Fitting a minibinder to a response regulator

The surface this binder covers is a mostly helical patch on a response regulator from a Deltaproteobacteria bacterium, where leucines and isoleucines lie among charged side chains and neighbouring loops. A 79-residue minibinder lays two helices across it.

The target: MSDPDRKPRILIVEDHPLIAELVETRLRIEGMQAIKCTSGREALEVVGRELLDVVILDIMMPDVDGYEVLRHIRSRSTTATLPVIFLTAKSTPADIEKGLAMGANYYITKPFSGLDLVRKVRLCLGEHAVSSQPPVVG

The starting binder: DDDDDDDDEELREIIKKILEKAMKLLEKPDEDDDEVVIQVLEQLKDLLKEDSGDDEDDDDLKEELKKLYKKVRKHTKKE

Folding the sequences together gives this model.
Amino acid sequence: MSDPDRKPRILIVEDHPLIAELVETRLRIEGMQAIKCTSGREALEVVGRELLDVVILDIMMPDVDGYEVLRHIRSRSTTATLPVIFLTAKSTPADIEKGLAMGANYYITKPFSGLDLVRKVRLCLGEHAVSSQPPVVG
Amino acid sequence: DDDDDDDDEELREIIKKILEKAMKLLEKPDEDDDEVVIQVLEQLKDLLKEDSGDDEDDDDLKEELKKLYKKVRKHTKKE
Repeated sequence: MSDPDRKPRILIVEDHPLIAELVETRLRIEGMQAIKCTSGREALEVVGRELLDVVILDIMMPDVDGYEVLRHIRSRSTTATLPVIFLTAKSTPADIEKGLAMGANYYITKPFSGLDLVRKVRLCLGEHAVSSQPPVVG
Repeated sequence: DDDDDDDDEELREIIKKILEKAMKLLEKPDEDDDEVVIQVLEQLKDLLKEDSGDDEDDDDLKEELKKLYKKVRKHTKKE
């Protein structure tokens, strides 16, 4: 069970700084701590050095895209179970199926609902903690 | 419930900054920025809706949001 005094630490990987600021603002209102990355390359560095609880990840980034970041996260034993939520404009059913098949926990298409985003982050926080305990225990 | 007043003022300032940045994006000829501004509109609409009460201070933010929406529609139609 996570320390109730520790705010969840959420990594936002979004190359558009305004969208990143919106997501950060929403999460901070909900009592969470946010770290912003504006590139996939930066995200690879941050994932390697920061203790994170959830990653919110755009796919369409010009240098290192979100698929590459997710693959990196899943390829390392220290981060392989880190919850990842795609937040992206790639919205076809095939795009969504691909993202989930690569191991994303949730897929949110832009434009997005802030309430839906927070709900999925909270589910990830519960799922991350529950992976060490049976889900039927309340 | 003293915290709510301070949080509302800080939220208003953040929303104003985000609106200003969104307006600046529309000054650039970039089709991808139009989608970003639409996402900004949706998120700011959600934030203002959640501060739902009868807060009159939100009326000016709602008017600014409406102006941004109209500007986005004009920008995407001019093409």

Every structure and outcome here is a computer's prediction, and none comes from an experiment. Each step mutates the template, the best design so far, and is judged against it. Residues belong to the binder unless marked as the target's.

Q: In the first helix, Ile18 rests on target Leu18, Glu21 and Leu22, while Ala22 grazes target Leu18. What do we expect from Ile18Tyr with Ala22Pro?

A: Binding is likely impaired, so the template stays. The variant has no reliable placement. Proline may disrupt the helix, or tyrosine may crowd the interface.

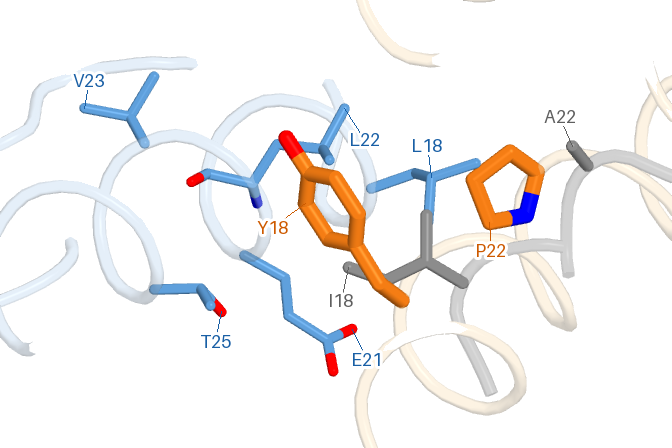
Ile18Tyr and Ala22Pro, laid onto the earlier pose near target Leu18, Glu21 and Leu22, with old side chains gray, new ones orange and target residues blue. The close-ups each come from a single predicted structure, whose polar contacts are dashed; the text counts only contacts that most of the models share.

Q: Lys17 has no lasting contact, and Leu47, in the second helix, leans on target Arg26. Do Lys17Arg and Leu47Ile make the binder less sticky?

A: No, it is predicted to be stickier, and becomes the template. Arg17 stays free, while Ile47 shifts to target Ile29, plausibly a better hydrophobic partner.

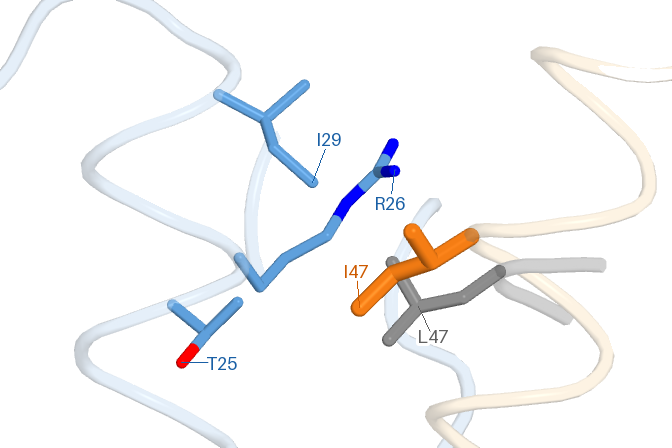
Leu47Ile near target Thr25, Arg26 and Ile29.

Q: Leu25, in the first helix, brushes target Leu18, and Glu50, in the second, forms a salt bridge with target Arg26 near target Glu30. Should Leu25Asn and Glu50Ile go into affinity maturation?

A: No, they weaken predicted binding. Asn25 still brushes the leucine, and Ile50 only grazes target Arg26 and Leu115. The lost bridge or a polar group beside leucine could be responsible.

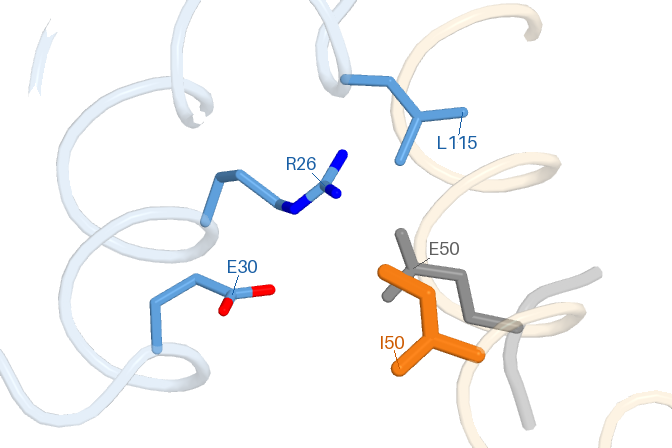
Glu50Ile near target Arg26, Glu30 and Leu115.

Q: Glu9 makes no stable contact, while Val36, in the second helix, sits against target His16, Leu18 and Ile19. Is binding better or worse after Glu9Pro and Val36Met?

A: Worse, by prediction. Met36 loses target Leu18, and Gln43 loses its hydrogen bond to the backbone of target Gly114. Methionine may fit awkwardly, or proline may disturb the first helix.

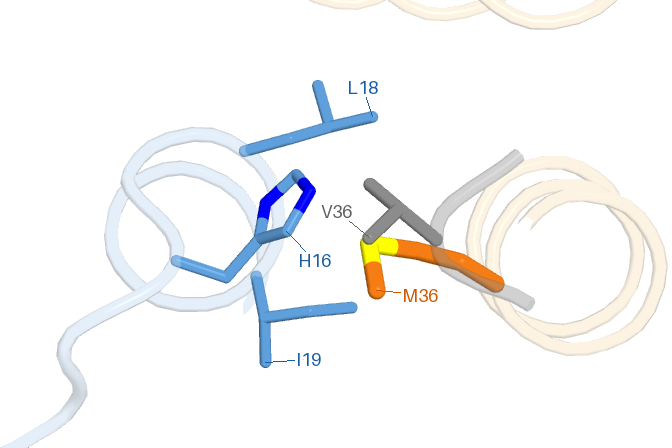
Val36Met near target His16, Leu18 and Ile19.

Q: Midway along the second helix, Gln43 and Leu44 touch target Leu22. Gln43 also touches target Phe112 and hydrogen-bonds to the backbone there and at target Gly114. How do Gln43Ala and Leu44Ser affect binding?

A: Computed strength hardly changes, and we keep the template. Ala43 retains the packing without the bonds, and Ser44 lets go. New contacts may compensate, including Ile38 on target Pro111 and an Asp46 bond to the backbone of target Leu115.

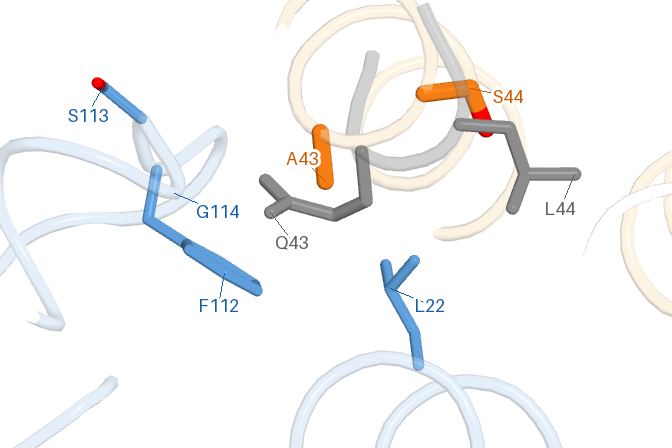
Gln43Ala and Leu44Ser near target Leu22, Phe112 and Gly114.

Q: Val36 meets target His16, Leu18 and Ile19, and Ile47 meets target Ile29. What is the outlook for Val36Ile with Ile47Val?

A: Binding is likely weaker. No dependable pose emerges, so contacts cannot explain the loss, though valine may be too short at 47.

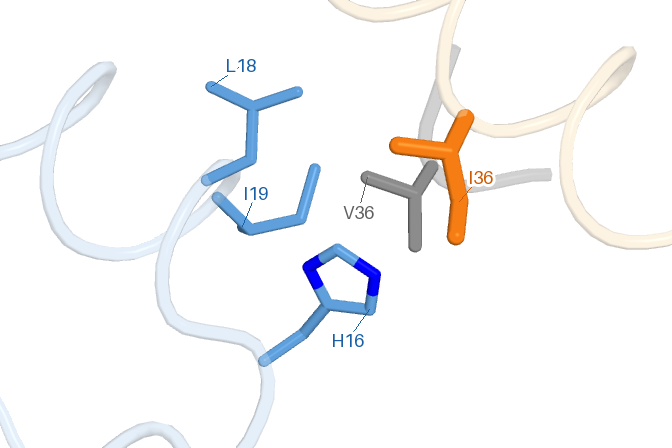
Val36Ile near target His16, Leu18 and Ile19.

Q: In the first helix, Ile14 only skims target Thr25 and Arg28, and Leu25 skims target Leu18. Do Ile14Arg and Leu25Phe loosen the grip?

A: No, the predicted grip is far stronger, and this is our new template. Arg14 bridges to target Glu24 and lies along target Thr25 and Arg28, despite the latter's like charge. Phe25 covers target His16, Pro17 and Leu18. Ala22 settles on target Leu18, and Asp33 hydrogen-bonds to target His16. Both larger side chains probably reach underused surface, but we cannot divide the credit.

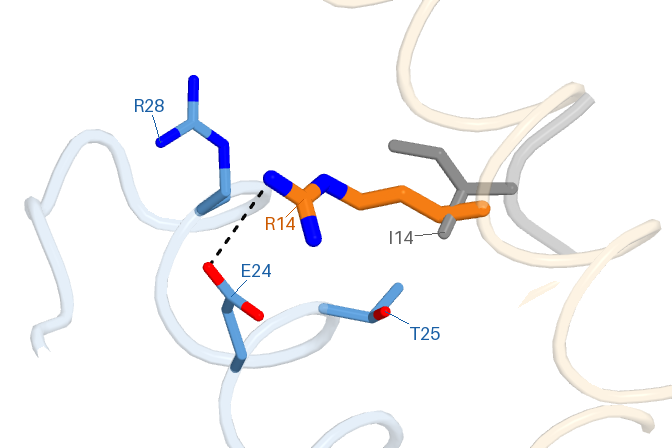
Ile14Arg near target Glu24, Thr25 and Arg28.

Q: Ile18 now rests on target Glu21, and Asp46, in the second helix, grazes target Arg26. Are Ile18Ala and Asp46Glu worth carrying forward?

A: No, predicted binding falls sharply, with no trustworthy pose. Alanine may remove bulk that supports the interface or the binder's fold.

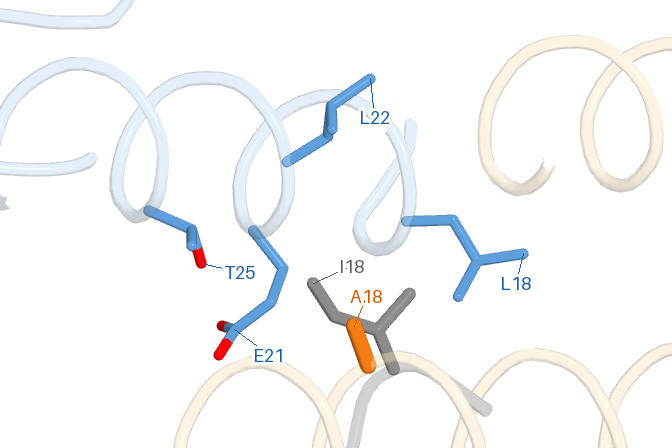
Ile18Ala near target Leu18, Glu21, Leu22 and Thr25.

Q: Asp7 has no regular partner, while Val40, in the second helix, nestles against target Leu18 and Leu22. Do Asp7Thr and Val40Ile help or hurt?

A: They hurt greatly in the prediction. Ile40 keeps both leucines, but Ala22 loses target Leu18, Phe25 loses target Pro17, and Asp33 loses target His16. The extra methyl group may wedge these neighbours away.

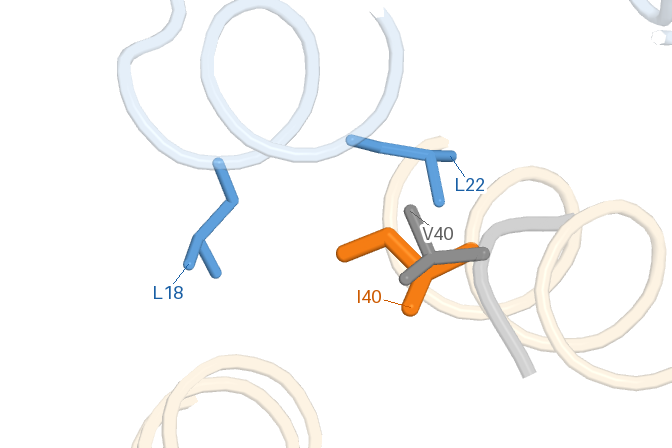
Val40Ile near target Leu18 and Leu22.

Q: Arg14 bridges to target Glu24 and lies along target Thr25 and Arg28, while Glu42, in the second helix, is unengaged. What is the impact of Arg14Ser and Glu42Ile?

A: Modelled binding strength drops steeply. Ser14 trades the bridge for a hydrogen bond to target Arg28, and Ile42 just reaches target Pro111 and Phe112. Ala22 again loses target Leu18, and Phe25 target Pro17, suggesting a shifted fit that either mutation could cause.

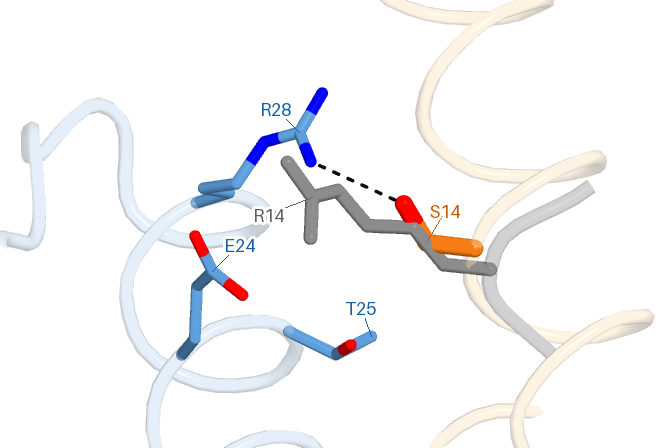
Arg14Ser near target Glu24, Thr25 and Arg28.

Q: Leu11, in the first helix, touches target Ile29, and Val36 touches target His16, Leu18 and Ile19. What should Leu11Val with Val36Ser do?

A: Binding is likely reduced. Val11 keeps its partner, but Ser36 loses target Leu18. A small polar group probably suits this greasy spot poorly.

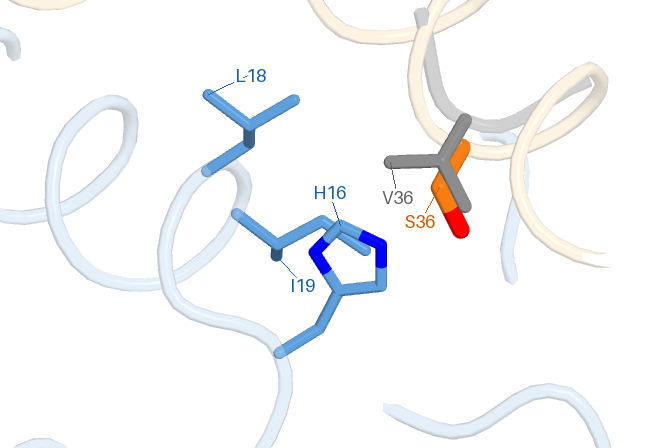
Val36Ser near target His16, Leu18 and Ile19.

Q: Asp6 holds nothing on the target, and Ile18 rests on target Glu21. Is the binder less sticky with Asp6Glu and Ile18Ala?

A: Yes, far less in the prediction, and its placement is uncertain. Ile18Ala has now accompanied a large loss with different companions, making it the likely cause.

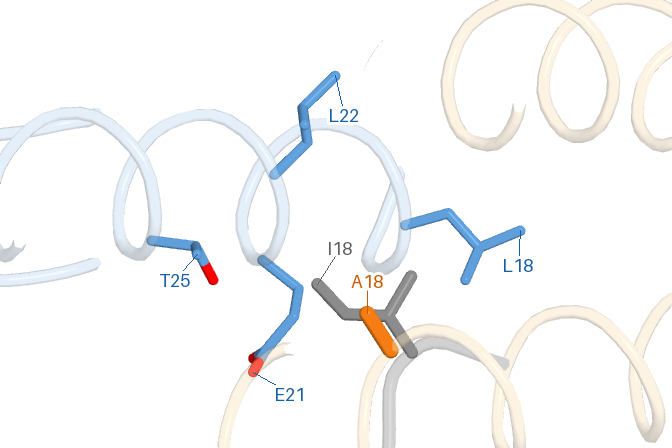
Ile18Ala near target Leu18, Glu21, Leu22 and Thr25.

Q: Early in the first helix, Glu10 pairs with target Arg28, and Leu11 touches target Ile29. Should Glu10His and Leu11Ile advance?

A: They are optional, since predicted binding is similar, and the template stands. His10 gives up the salt bridge, while Ile11 adds packing on target Thr25 and Arg28. The changes may cancel.

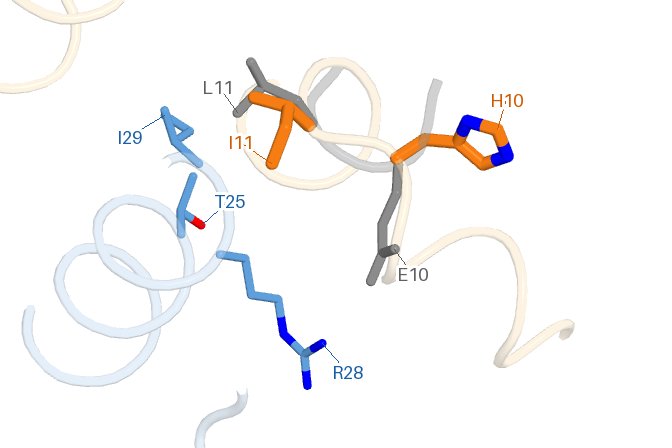
Leu11Ile and Glu10His near target Thr25, Arg28 and Ile29.

Q: Lys21, in the first helix, bridges to target Glu21, while Gln43 touches target Leu22 and Phe112 and bonds to the loop backbone. Is binding better or worse with Lys21Glu and Gln43Ser?

A: Much worse, the prediction says. The binder's Glu21 touches target Leu18, Ser43 keeps only target Leu22, and Val40 loses that leucine. Since alanine was tolerated at 43, suspicion falls on reversing the charge beside a target glutamate, although serine may contribute.

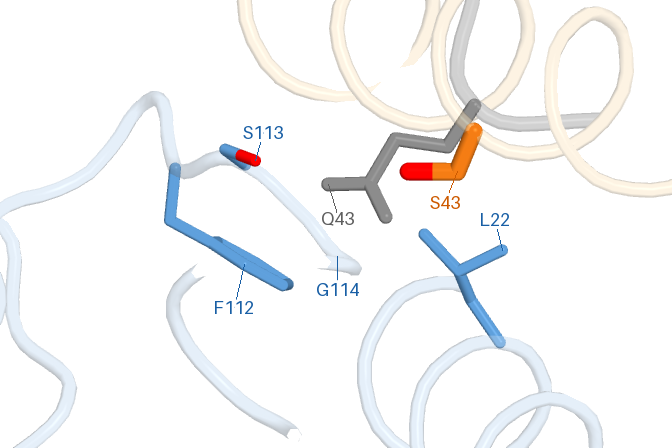
Gln43Ser near target Leu22, Phe112 and Gly114.

Q: Leu44 lightly touches target Leu22, and Ile47 rests on target Arg26 and Ile29. How do Leu44Met and Ile47Met affect binding strength?

A: It is computed to fall heavily. Met44 remains marginal, Met47 swaps target Ile29 for target Thr25, and Val36 loses target Leu18. Flexible methionine may seat the helix less well than isoleucine does.

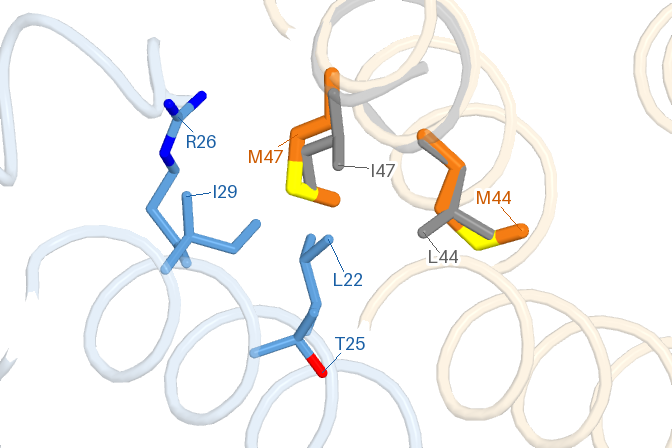
Ile47Met and Leu44Met near target Leu22, Thr25, Arg26 and Ile29.

Q: Phe25 covers target His16, Pro17 and Leu18, and Val40 meets target Leu18 and Leu22. What do we expect of Phe25Met with Val40Ala?

A: Binding is likely impaired. Ala40 keeps both leucines, but Met25 misses target Pro17, and the Ala22 and Asp33 contacts disappear. A flat ring probably covers this edge better, though alanine may also leave a gap.

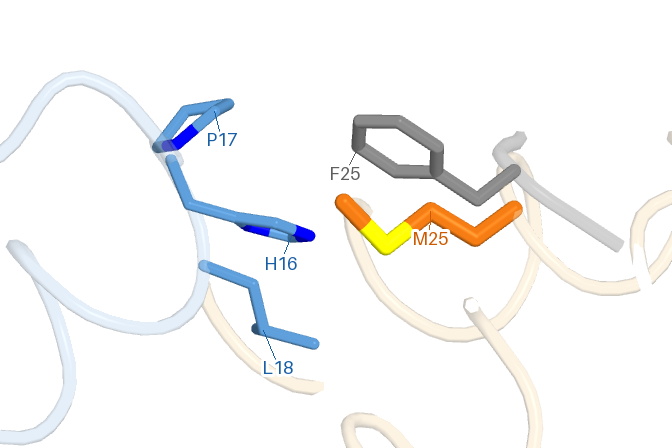
Phe25Met near target His16, Pro17 and Leu18.

Q: Leu11 touches target Ile29, while Ser52, in the loop after the second helix, has no settled contact. Do Leu11Ala and Ser52Ile reduce stickiness?

A: No, predicted stickiness rises, and the variant becomes the template. Ala11 and Ile52 both touch target Ile29, so the smaller residue may make room for the new hydrophobic one. Asp51 replaces Glu50 in the bridge to target Arg26, which Gln43 now hydrogen-bonds to as well.

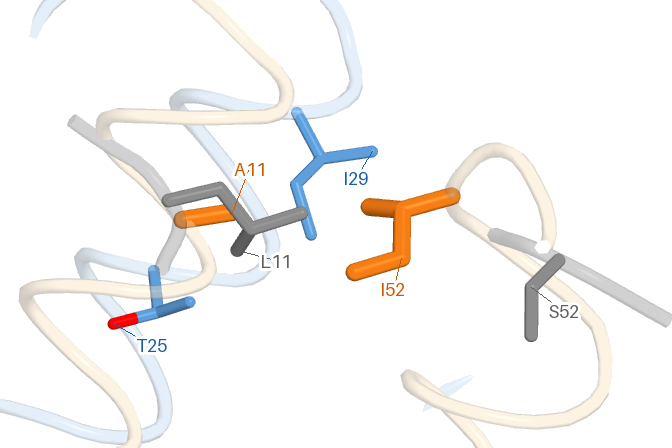
Leu11Ala and Ser52Ile near target Thr25 and Ile29.

Q: Asp3, in the opening loop, is free, while Arg14 spans target Glu24, Thr25 and Arg28. Do Asp3Gln and Arg14Thr belong in affinity maturation?

A: No, they undermine predicted binding. Thr14 retains only target Thr25. Lost reach may matter, despite new bridges from Glu10 to target Arg28 and Arg17 to target Glu21.

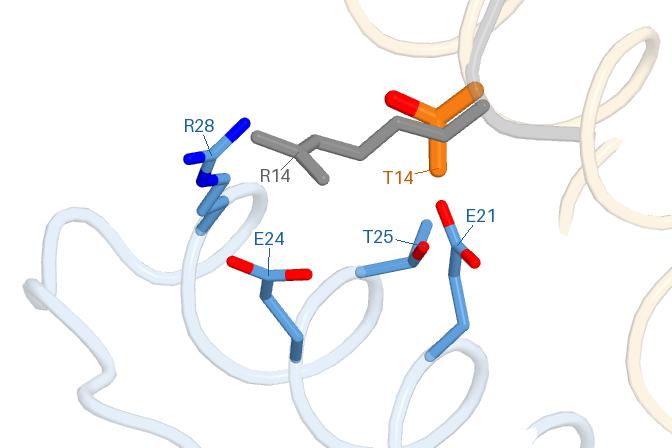
Arg14Thr near target Glu21, Glu24, Thr25 and Arg28.

Q: Arg14 spans that same stretch, and Val36 now touches target His16 and Ile19. Is binding better or worse after Arg14Ser and Val36Ile?

A: Neither, it is expected to be similar, and the template stays. Ser14 keeps only target Thr25, Ile36 keeps valine's partners, and Arg17 bridges to target Glu21. Arg14 therefore seems replaceable in some settings, though the contacts do not explain why this pair fares better than the threonine variant.

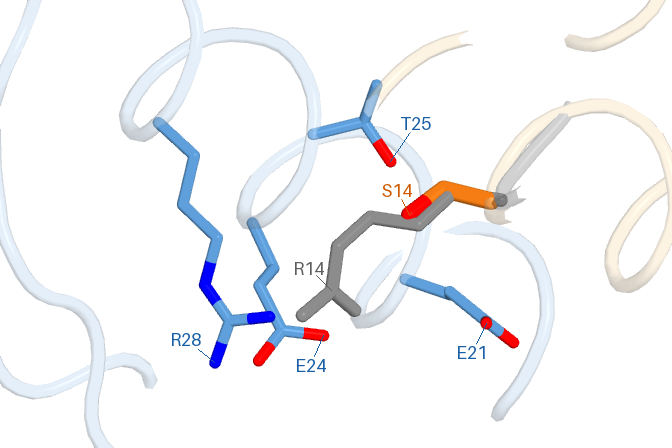
Arg14Ser near target Glu21, Glu24, Thr25 and Arg28.

The best design carries Leu11Ala, Ile14Arg, Lys17Arg, Leu25Phe, Leu47Ile and Ser52Ile. It is predicted to bind far better than the start, with a confidently modelled interface.

The final binder: DDDDDDDDEEARERIKRILEKAMKFLEKPDEDDDEVVIQVLEQLKDILKEDIGDDEDDDDLKEELKKLYKKVRKHTKKE

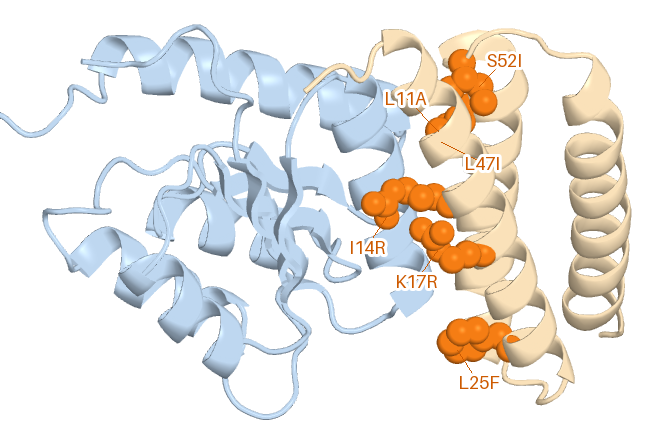
The final complex, with the target pale blue, the binder pale orange and side chains that differ from the start as orange spheres.

So what does this target want? With the caution that mutations came in pairs, the predictions favor close hydrophobic cover: Phe25 over target His16, Pro17 and Leu18, Val40 on target Leu18 and Leu22, valine or isoleucine at 36 against target Ile19, and isoleucine kept at 18 and 47. At target Ile29, they favor small Ala11 together with Ile52.

Around that core they favor complementary charges: Lys21 for target Glu21, an acid at 50 or 51 for target Arg26, and, less strictly, Arg14 for target Glu24. They argue against helix prolines, alanine or tyrosine at 18, an acid at 21, extra bulk at 40, methionine along the second helix's binding face, and small polar residues at 25 or 36.